Q: A lone phenylalanine sits among the aliphatic side chains and lysines of this site on glutamate 5-kinase. What does a minibinder need to fit there?

The target is: MGYIQDKINAKVPKAFDGKLSDAVRRFTGSREIAGEYDPVTGSSTTTVAYSGRGVFSGYSVQEVDDQHIRRTDVKLSGVLQNELILDADQAPATPKVDDTIDGMLVVNVGQDPAKATWTIQLRRP

The starting binder, 72 residues long, is: EAAEELAQEFAKMSPEEIDKILNEYGDQLPEKVVKMLRMIRDSGGGFDLKSNPYYNFDVKLWLAMIYFVIFL

The predicted pose of the binder on its target:
């Protein structure tokens, strides 16, 4: 653990700010969480929101199987784990299946062996 | 564009330098990236990244990040 993760965390944010800035875009995500009933709002759900940046791309022909990975799915990669933060308290967020990112459904979440980035499979409504 | 320039730096490296990276950090890198580095190492020079079917946006991004992290 650690060396590649530490170096990515220390250096890649500056790369995304400068030399690699044309590759990344900012995004927002949200999750509905069941909670206690709030009689003021009439609601029993709470929305958790987060934001980050990453690279949006398609899936390659070799990756598509039309069952788990569809031709129209969007791959969100290069998301630095320390940069994906909860809007409420700026703590690190963990993306999860069934979240919504930029209006798309999260259908899968993976991470690299160094645990420095998230790779997120998004599906259009 | 800059990501492509950084990724192409690996195609210029000696097999020995790539082998050191693989030995030291290979278990911390995505499998697709390790596979690409091995192909570059084993090519003996003149490796064409862009024509390789395993070279895609993810691999390019990772090579660029690794190069930036290790050498810049």
């Amino acid at each position: 653990m650690g060396y590649i993760q530490d170096k990515i965390n220390a250096k890649v944010p500056k790369a995304f700010d400068g030399k690699l800035s044309d590759a990344v875009r900012r995004f927002t995500g949200s999750r509905e969480i069941a909670g206690e009933y709030d009689p003021v709002t009439g609601s029993s759900t709470t929305t958790v929101a987060y934001s980050g940046r990453g690279v949006f791309s398609g899936y390659s022909v070799q990756e598509v199987d039309d069952q788990h990975i569809r031709r129209t799915d969007v791959k969100l990669s290069g998301v630095l784990q320390n940069e994906l933060i909860l809007d409420a308290d700026q703590a690190p967020a963990t993306p999860k299946v069934d979240d919504t990112i930029d209006g798309m459904l999260v259908v899968n979440v993976g991470q690299d062996p160094a645990k420095a980035t998230w790779t997120i499979q998004l599906r259009r409504p | 564009e800059a990501a492509e320039e950084l990724a192409q730096e690996f195609a210029k490296m000696s097999p020995e330098e790539i082998d050191k990276i693989l030995n030291e950090y290979g278990d911390q890198l995505p499998e697709k990236v390790v596979k690409m580095l091995r192909m570059i190492r084993d090519s003996g020079g003149g490796f064409d990244l862009k024509s390789n079917p395993y070279y895609n946006f993810d691999v390019k991004l990772w090579l660029a990040m690794i190069y930036f992290v290790i050498f810049l």

A: Every structure and outcome here is computed, and none comes from an experiment. The binder lays its fourth helix against target Phe16, Ile8, Val12 and Val55. Helix 2 and the following loop cover target Tyr3, Ile4 and Pro113, while helix 1 meets target Lys19.

Q: Taking that binder as the parent sequence, what does Tyr25→Arg do in helix 2?

A: It is predicted to be neutral. Both side chains rest against target Tyr3 and Ile4, so arginine's long stem may substitute for the ring. The parent sequence keeps tyrosine, since only improvements carry forward.

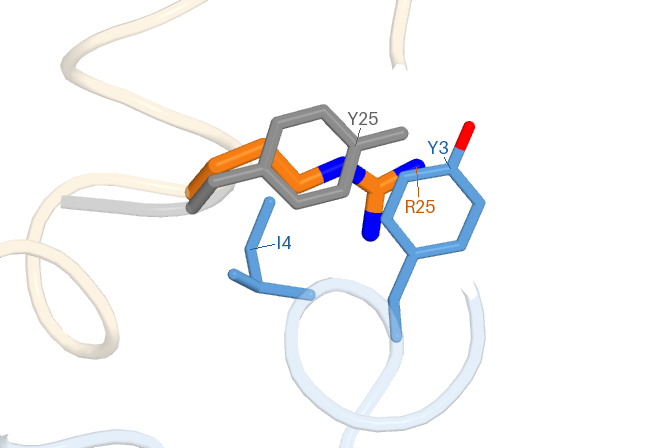
Tyr25→Arg, with the old side chain gray, the new one orange, and target Tyr3 and Ile4 blue. The close-ups each come from a single predicted structure, whose polar contacts are dashed; a bond that most other predictions lack is treated as absent in the text.

Q: And Val69→Met, in helix 4?

A: Predicted affinity stays about the same. Methionine keeps the nonpolar contact with target Lys7 and Ile8, though the backbone hydrogen bond to target Lys11 disappears.

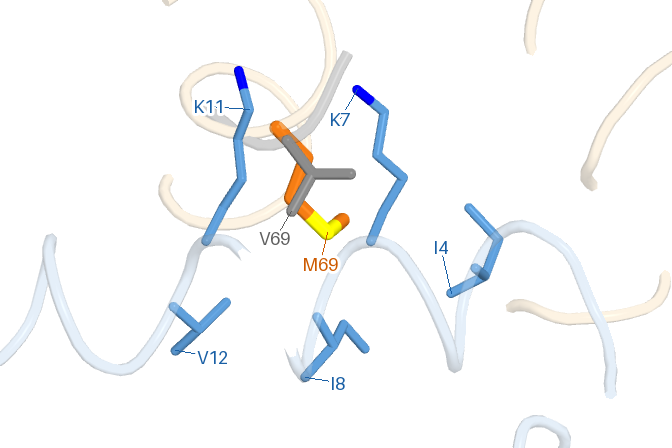
Val69→Met beside target Lys7, Ile8 and Lys11.

Q: What about Phe57→Thr, earlier in that helix?

A: Predicted binding is much stronger, and this mutant becomes the parent sequence. Phenylalanine only grazes target Ser57, whereas threonine settles against it. A small polar side chain probably suits that surface better, even though binder Asp58 loses its hydrogen bond to target Ser77.

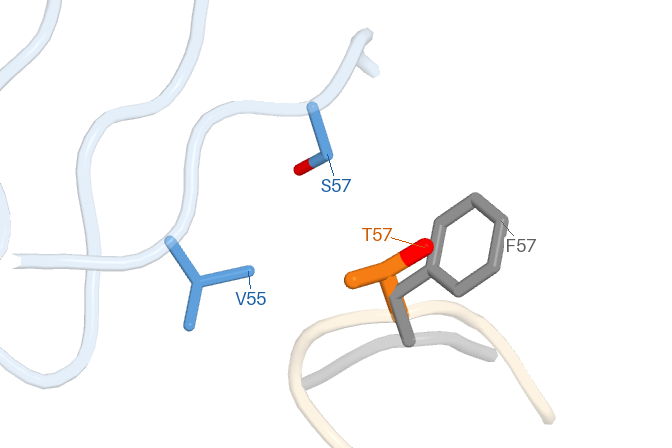
Phe57→Thr near target Val55 and Ser57.

Q: How does Leu29→Val fare, in the loop after helix 2?

A: Predicted affinity decreases. Leucine reaches target Ile4, while valine, apparently too short, merely brushes target Pro113. A new contact between binder Tyr54 and target Gln62 does not compensate.

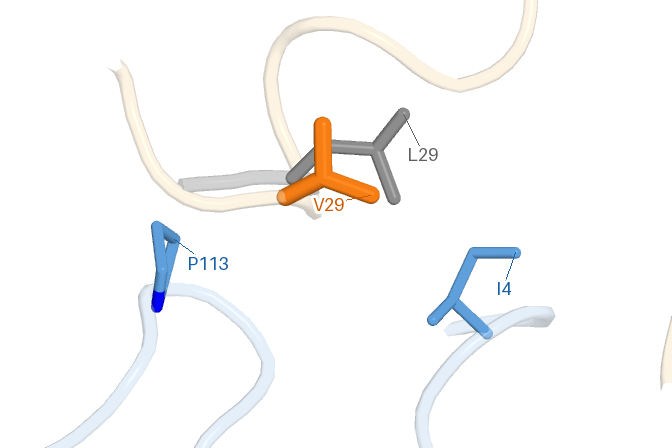
Leu29→Val with target Ile4 and Pro113.

Q: What happens with Thr57→Pro?

A: The predicted effect is negative. Proline still meets target Ser57, so the contacts offer no explanation. Losing threonine's hydroxyl or constraining the helix backbone may be the cost.

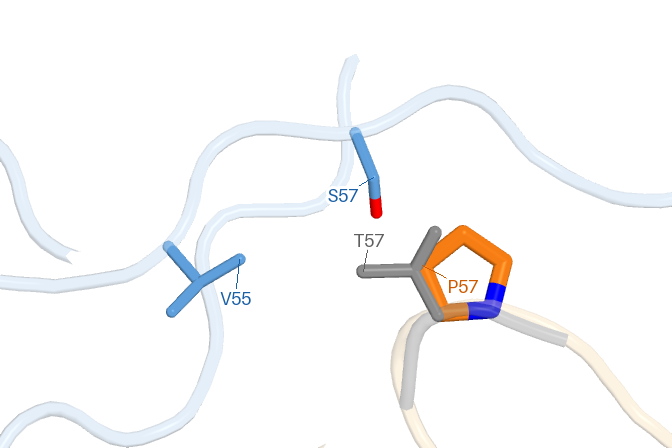
Thr57→Pro near target Val55 and Ser57.

Q: And Leu61→Val/Met65→Phe, both in helix 4?

A: The pair is predicted to destabilize the complex severely. In the parent sequence, Leu61 lies against target Phe16 and Val55, and Met65 against target Val12. The mutant cannot be placed reliably. Shortening one side chain and adding bulk to the other may spoil the hydrophobic fit, but their effects cannot be separated.

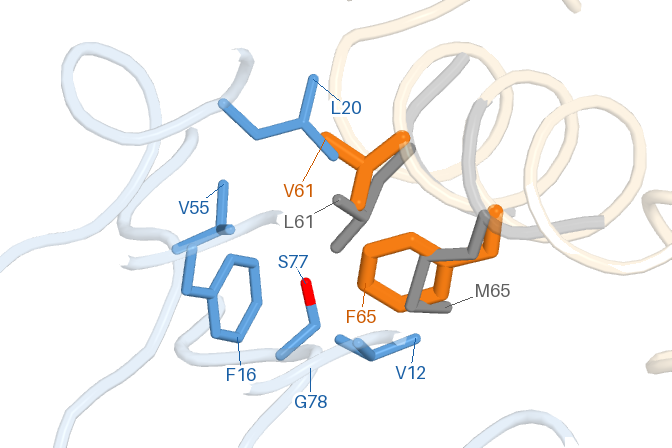
Leu61→Val/Met65→Phe with target Val12, Phe16 and Val55.

Q: What about Ala3→Leu/Met65→His, spanning helices 1 and 4?

A: Predicted binding is far weaker, with no dependable binding geometry. Binder Ala3 hardly reaches target Leu20, while Met65 covers target Val12. The more polar histidine may suit that valine poorly, although the leucine could also contribute.

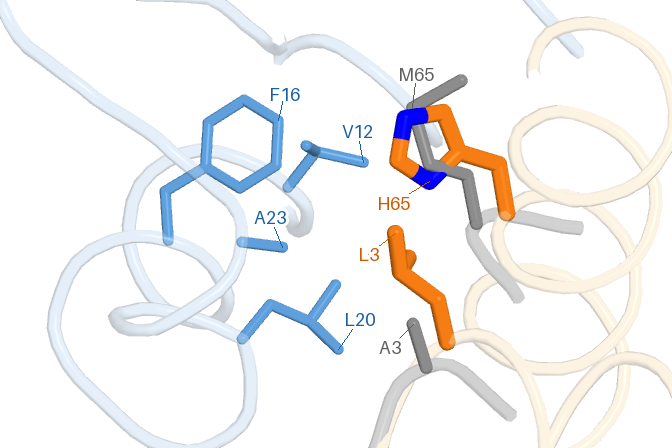
Ala3→Leu/Met65→His with target Val12, Phe16, Leu20 and Ala23.

Q: What does Lys32→Ile do in helix 3?

A: It makes little difference to predicted binding. The lysine forms a salt bridge with target Glu63 but also sits near the like charge of target Lys75. Isoleucine makes no lasting contact, so removing attraction and repulsion together may cancel out. Binder Asp58 also regains its hydrogen bond to target Ser77.

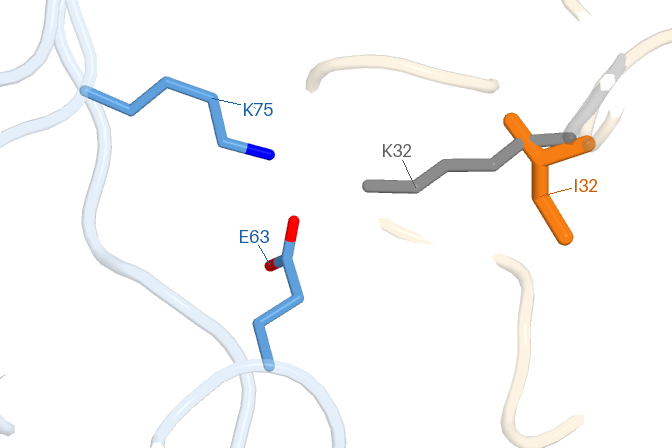
Lys32→Ile near target Glu63 and Lys75.

Q: And Pro30→Leu, in the preceding loop?

A: It is predicted to be strongly deleterious. The binder's proline nestles against target Pro113, and with leucine the docking becomes uncertain. The rigid ring plausibly both supplies a contact and shapes the loop.

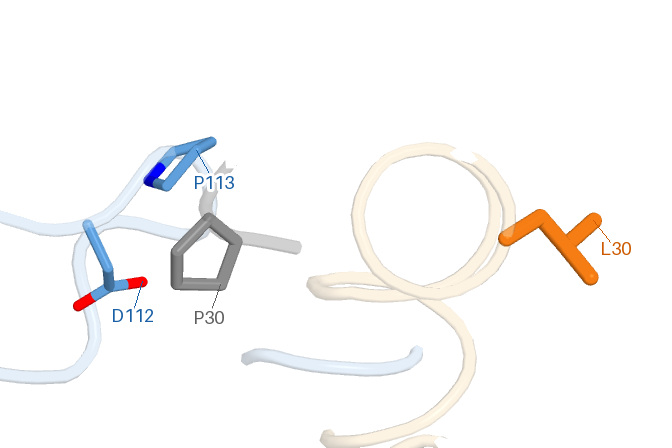
Pro30→Leu, laid onto the parent sequence's pose, beside target Asp112 and Pro113.

Q: How about Ala2→Leu, in helix 1?

A: Predicted affinity decreases sharply. Either residue touches target Lys19, but binder Leu6 loses its own contact with that lysine. The larger side chain may push the helix out of position.

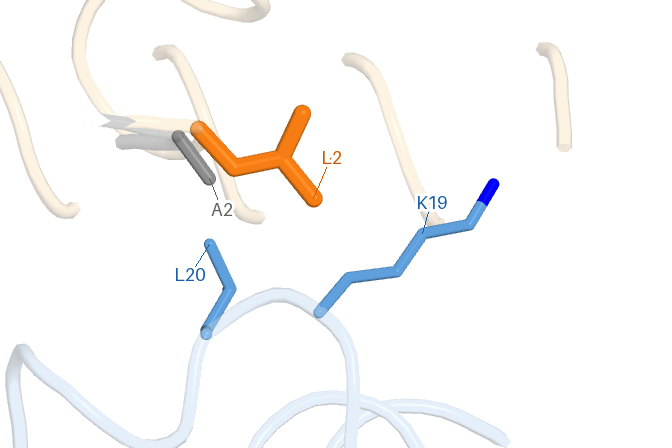
Ala2→Leu beside target Lys19 and Leu20.

Q: What follows from Asp27→Ile, in helix 2?

A: The predicted effect is strongly negative. Both residues only skim target Pro113, and binder Ile66 even gains a contact with target Ile4, so the contacts do not account for the loss.

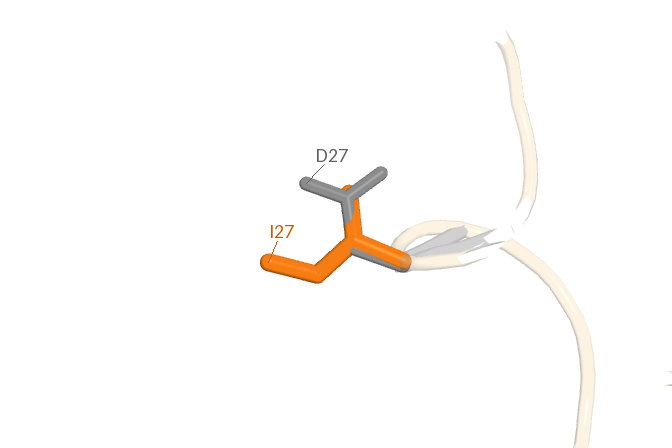
Asp27→Ile, with no target residue close enough to draw.

Q: And Val69→Tyr?

A: Predicted binding is much weaker. Valine fits against target Lys7 and Ile8, with a backbone hydrogen bond to Lys11, whereas the mutant has no trustworthy pose. Since flexible methionine is tolerated, the rigid ring is probably too bulky.

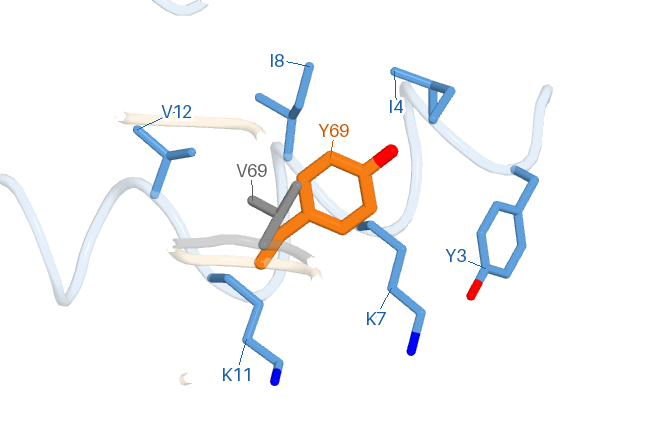
Val69→Tyr among target Lys7, Ile8, Lys11 and Val12.

Q: What does Gln28→Val do in helix 2?

A: It is predicted to destabilize the complex. Glutamine hydrogen-bonds to the backbone of target Tyr3 and Ile4, which valine's side chain cannot do, though it still touches Ile4. Binder Leu29 also slips off that isoleucine. These losses seem to outweigh a new contact between binder Leu61 and target Ser77.

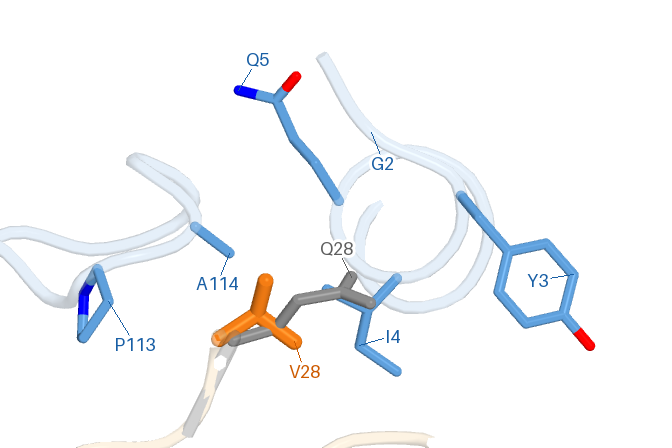
Gln28→Val near target Tyr3, Ile4 and Pro113.

Q: And Met65→Glu/Leu72→Phe?

A: Together they are predicted to be highly deleterious, leaving the binder's placement unresolved. Its terminal Leu72 scarcely meets target Lys11 and Lys19, while Met65 lies on target Val12. A charge against that valine is a plausible cause, but neither change appears alone.

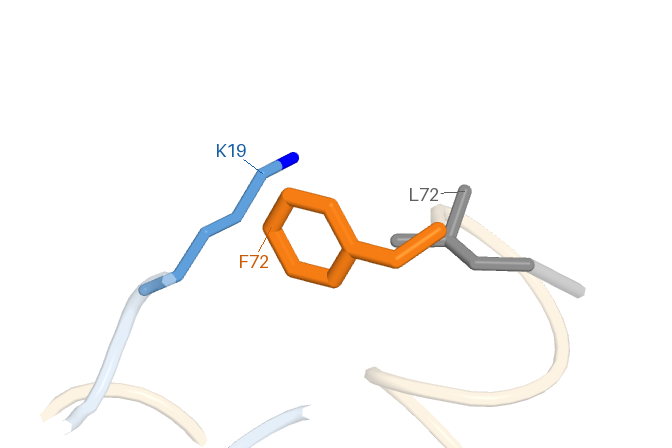
Leu72→Phe beside target Lys19.

Q: How does Phe68→Ile fare, in helix 4?

A: Predicted affinity increases, and the change joins the parent sequence. Phenylalanine leans on target Lys11 and Ala15, while isoleucine engages target Leu20 instead. The branched aliphatic side chain may find a snugger hydrophobic fit there.

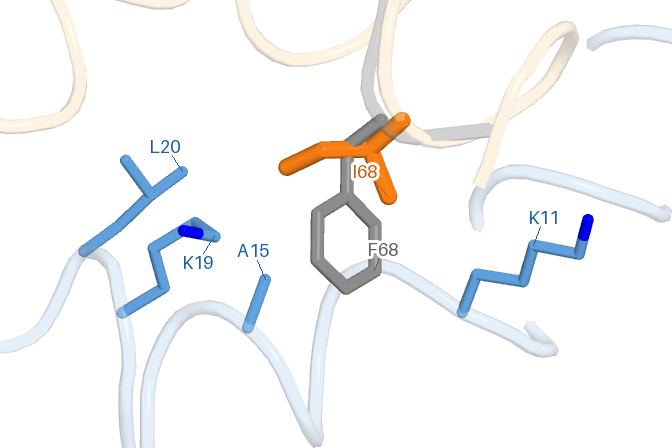
Phe68→Ile with target Lys11, Ala15 and Leu20.

Q: What about Val69→Asp?

A: Predicted binding is far weaker. The contacts with target Lys7, Ile8 and Lys11 persist, but burying a carboxylate beside Ile8 is probably costly despite the nearby lysines. Binder Ile68 also leaves target Leu20, and binder Asp58 approaches the like charge of target Glu63 while regaining its hydrogen bond to target Ser77.

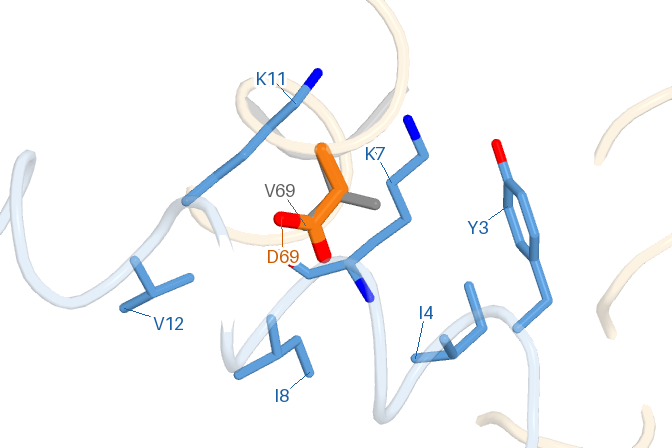
Val69→Asp among target Lys7, Ile8 and Lys11.

Q: And Tyr25→Leu/Leu72→Val?

A: The predicted effect is negative. Binder position 25 still covers target Tyr3 and Ile4, position 72 stays at the fringe of target Lys11, and binder Ile68 gains contact with that lysine. These contacts do not explain the decline or single out either change.

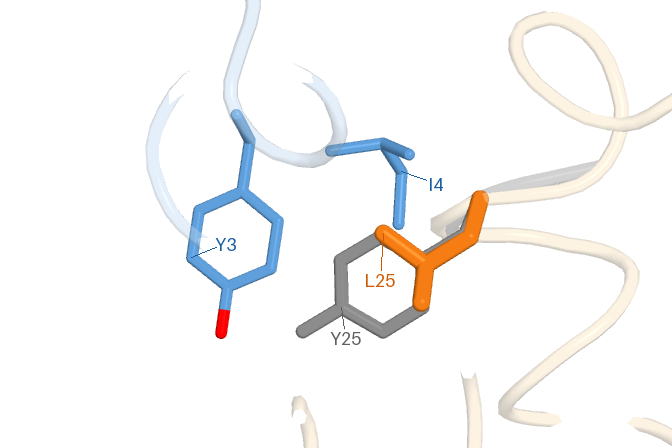
Tyr25→Leu beside target Tyr3 and Ile4.

Q: What does Glu1→Ser/Ala3→Met do at the binder's amino terminus?

A: It is predicted to be beneficial, and both changes are kept. Methionine reaches target Ala23, where alanine only grazes target Leu20, and neither residue at position 1 holds a contact. The longer nonpolar reach may help, but so might removing the glutamate's charge.

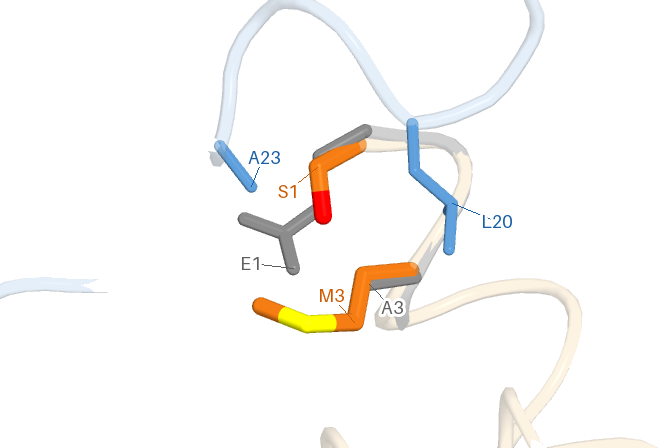
Glu1→Ser/Ala3→Met with target Leu20 and Ala23.

Q: Which sequence comes out best overall?

A: It carries Glu1→Ser/Ala3→Met/Phe57→Thr/Phe68→Ile. Its predicted binding is much stronger than the starting binder's, and its interface is modelled with confidence.

Its sequence is: SAMEELAQEFAKMSPEEIDKILNEYGDQLPEKVVKMLRMIRDSGGGFDLKSNPYYNTDVKLWLAMIYIVIFL

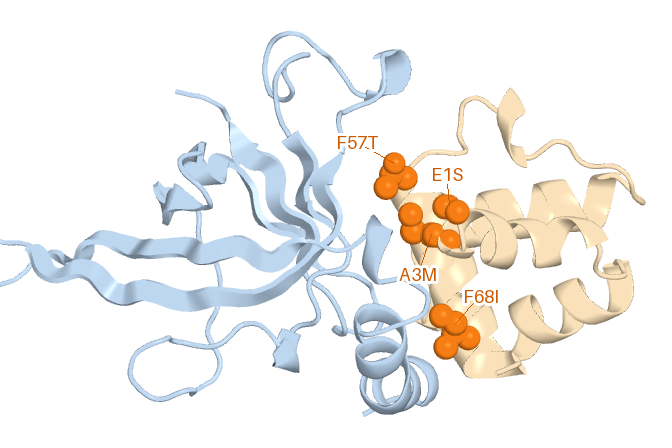
The whole final complex, with the target pale blue, the binder pale orange and side chains that differ from the start as orange spheres.

Q: So what does this target want from a binder?

A: The predictions favor a well-fitted hydrophobic face on helix 4: Leu61 on target Phe16 and Val55, Trp62 on target Ile8, Met65 on target Val12, Ile68 on target Leu20, and valine or methionine at 69 against target Lys7 and Ile8. At the polar edge, they favor a small threonine opposite target Ser57, next to the salt bridge from binder Asp58 to target Lys75.

Around that core, they favor binder Gln28 for hydrogen bonds to the target's backbone, Leu29 for its reach to target Ile4, and Pro30 against target Pro113. In helix 1, Ala2 is best kept small, while Met3, paired with Ser1, extends to target Ala23.

They disfavor aspartate or a bulky ring at binder position 69, phenylalanine or proline at 57, and isoleucine in place of Asp27. Replacing Met65 also looks risky, although that evidence comes only from paired changes.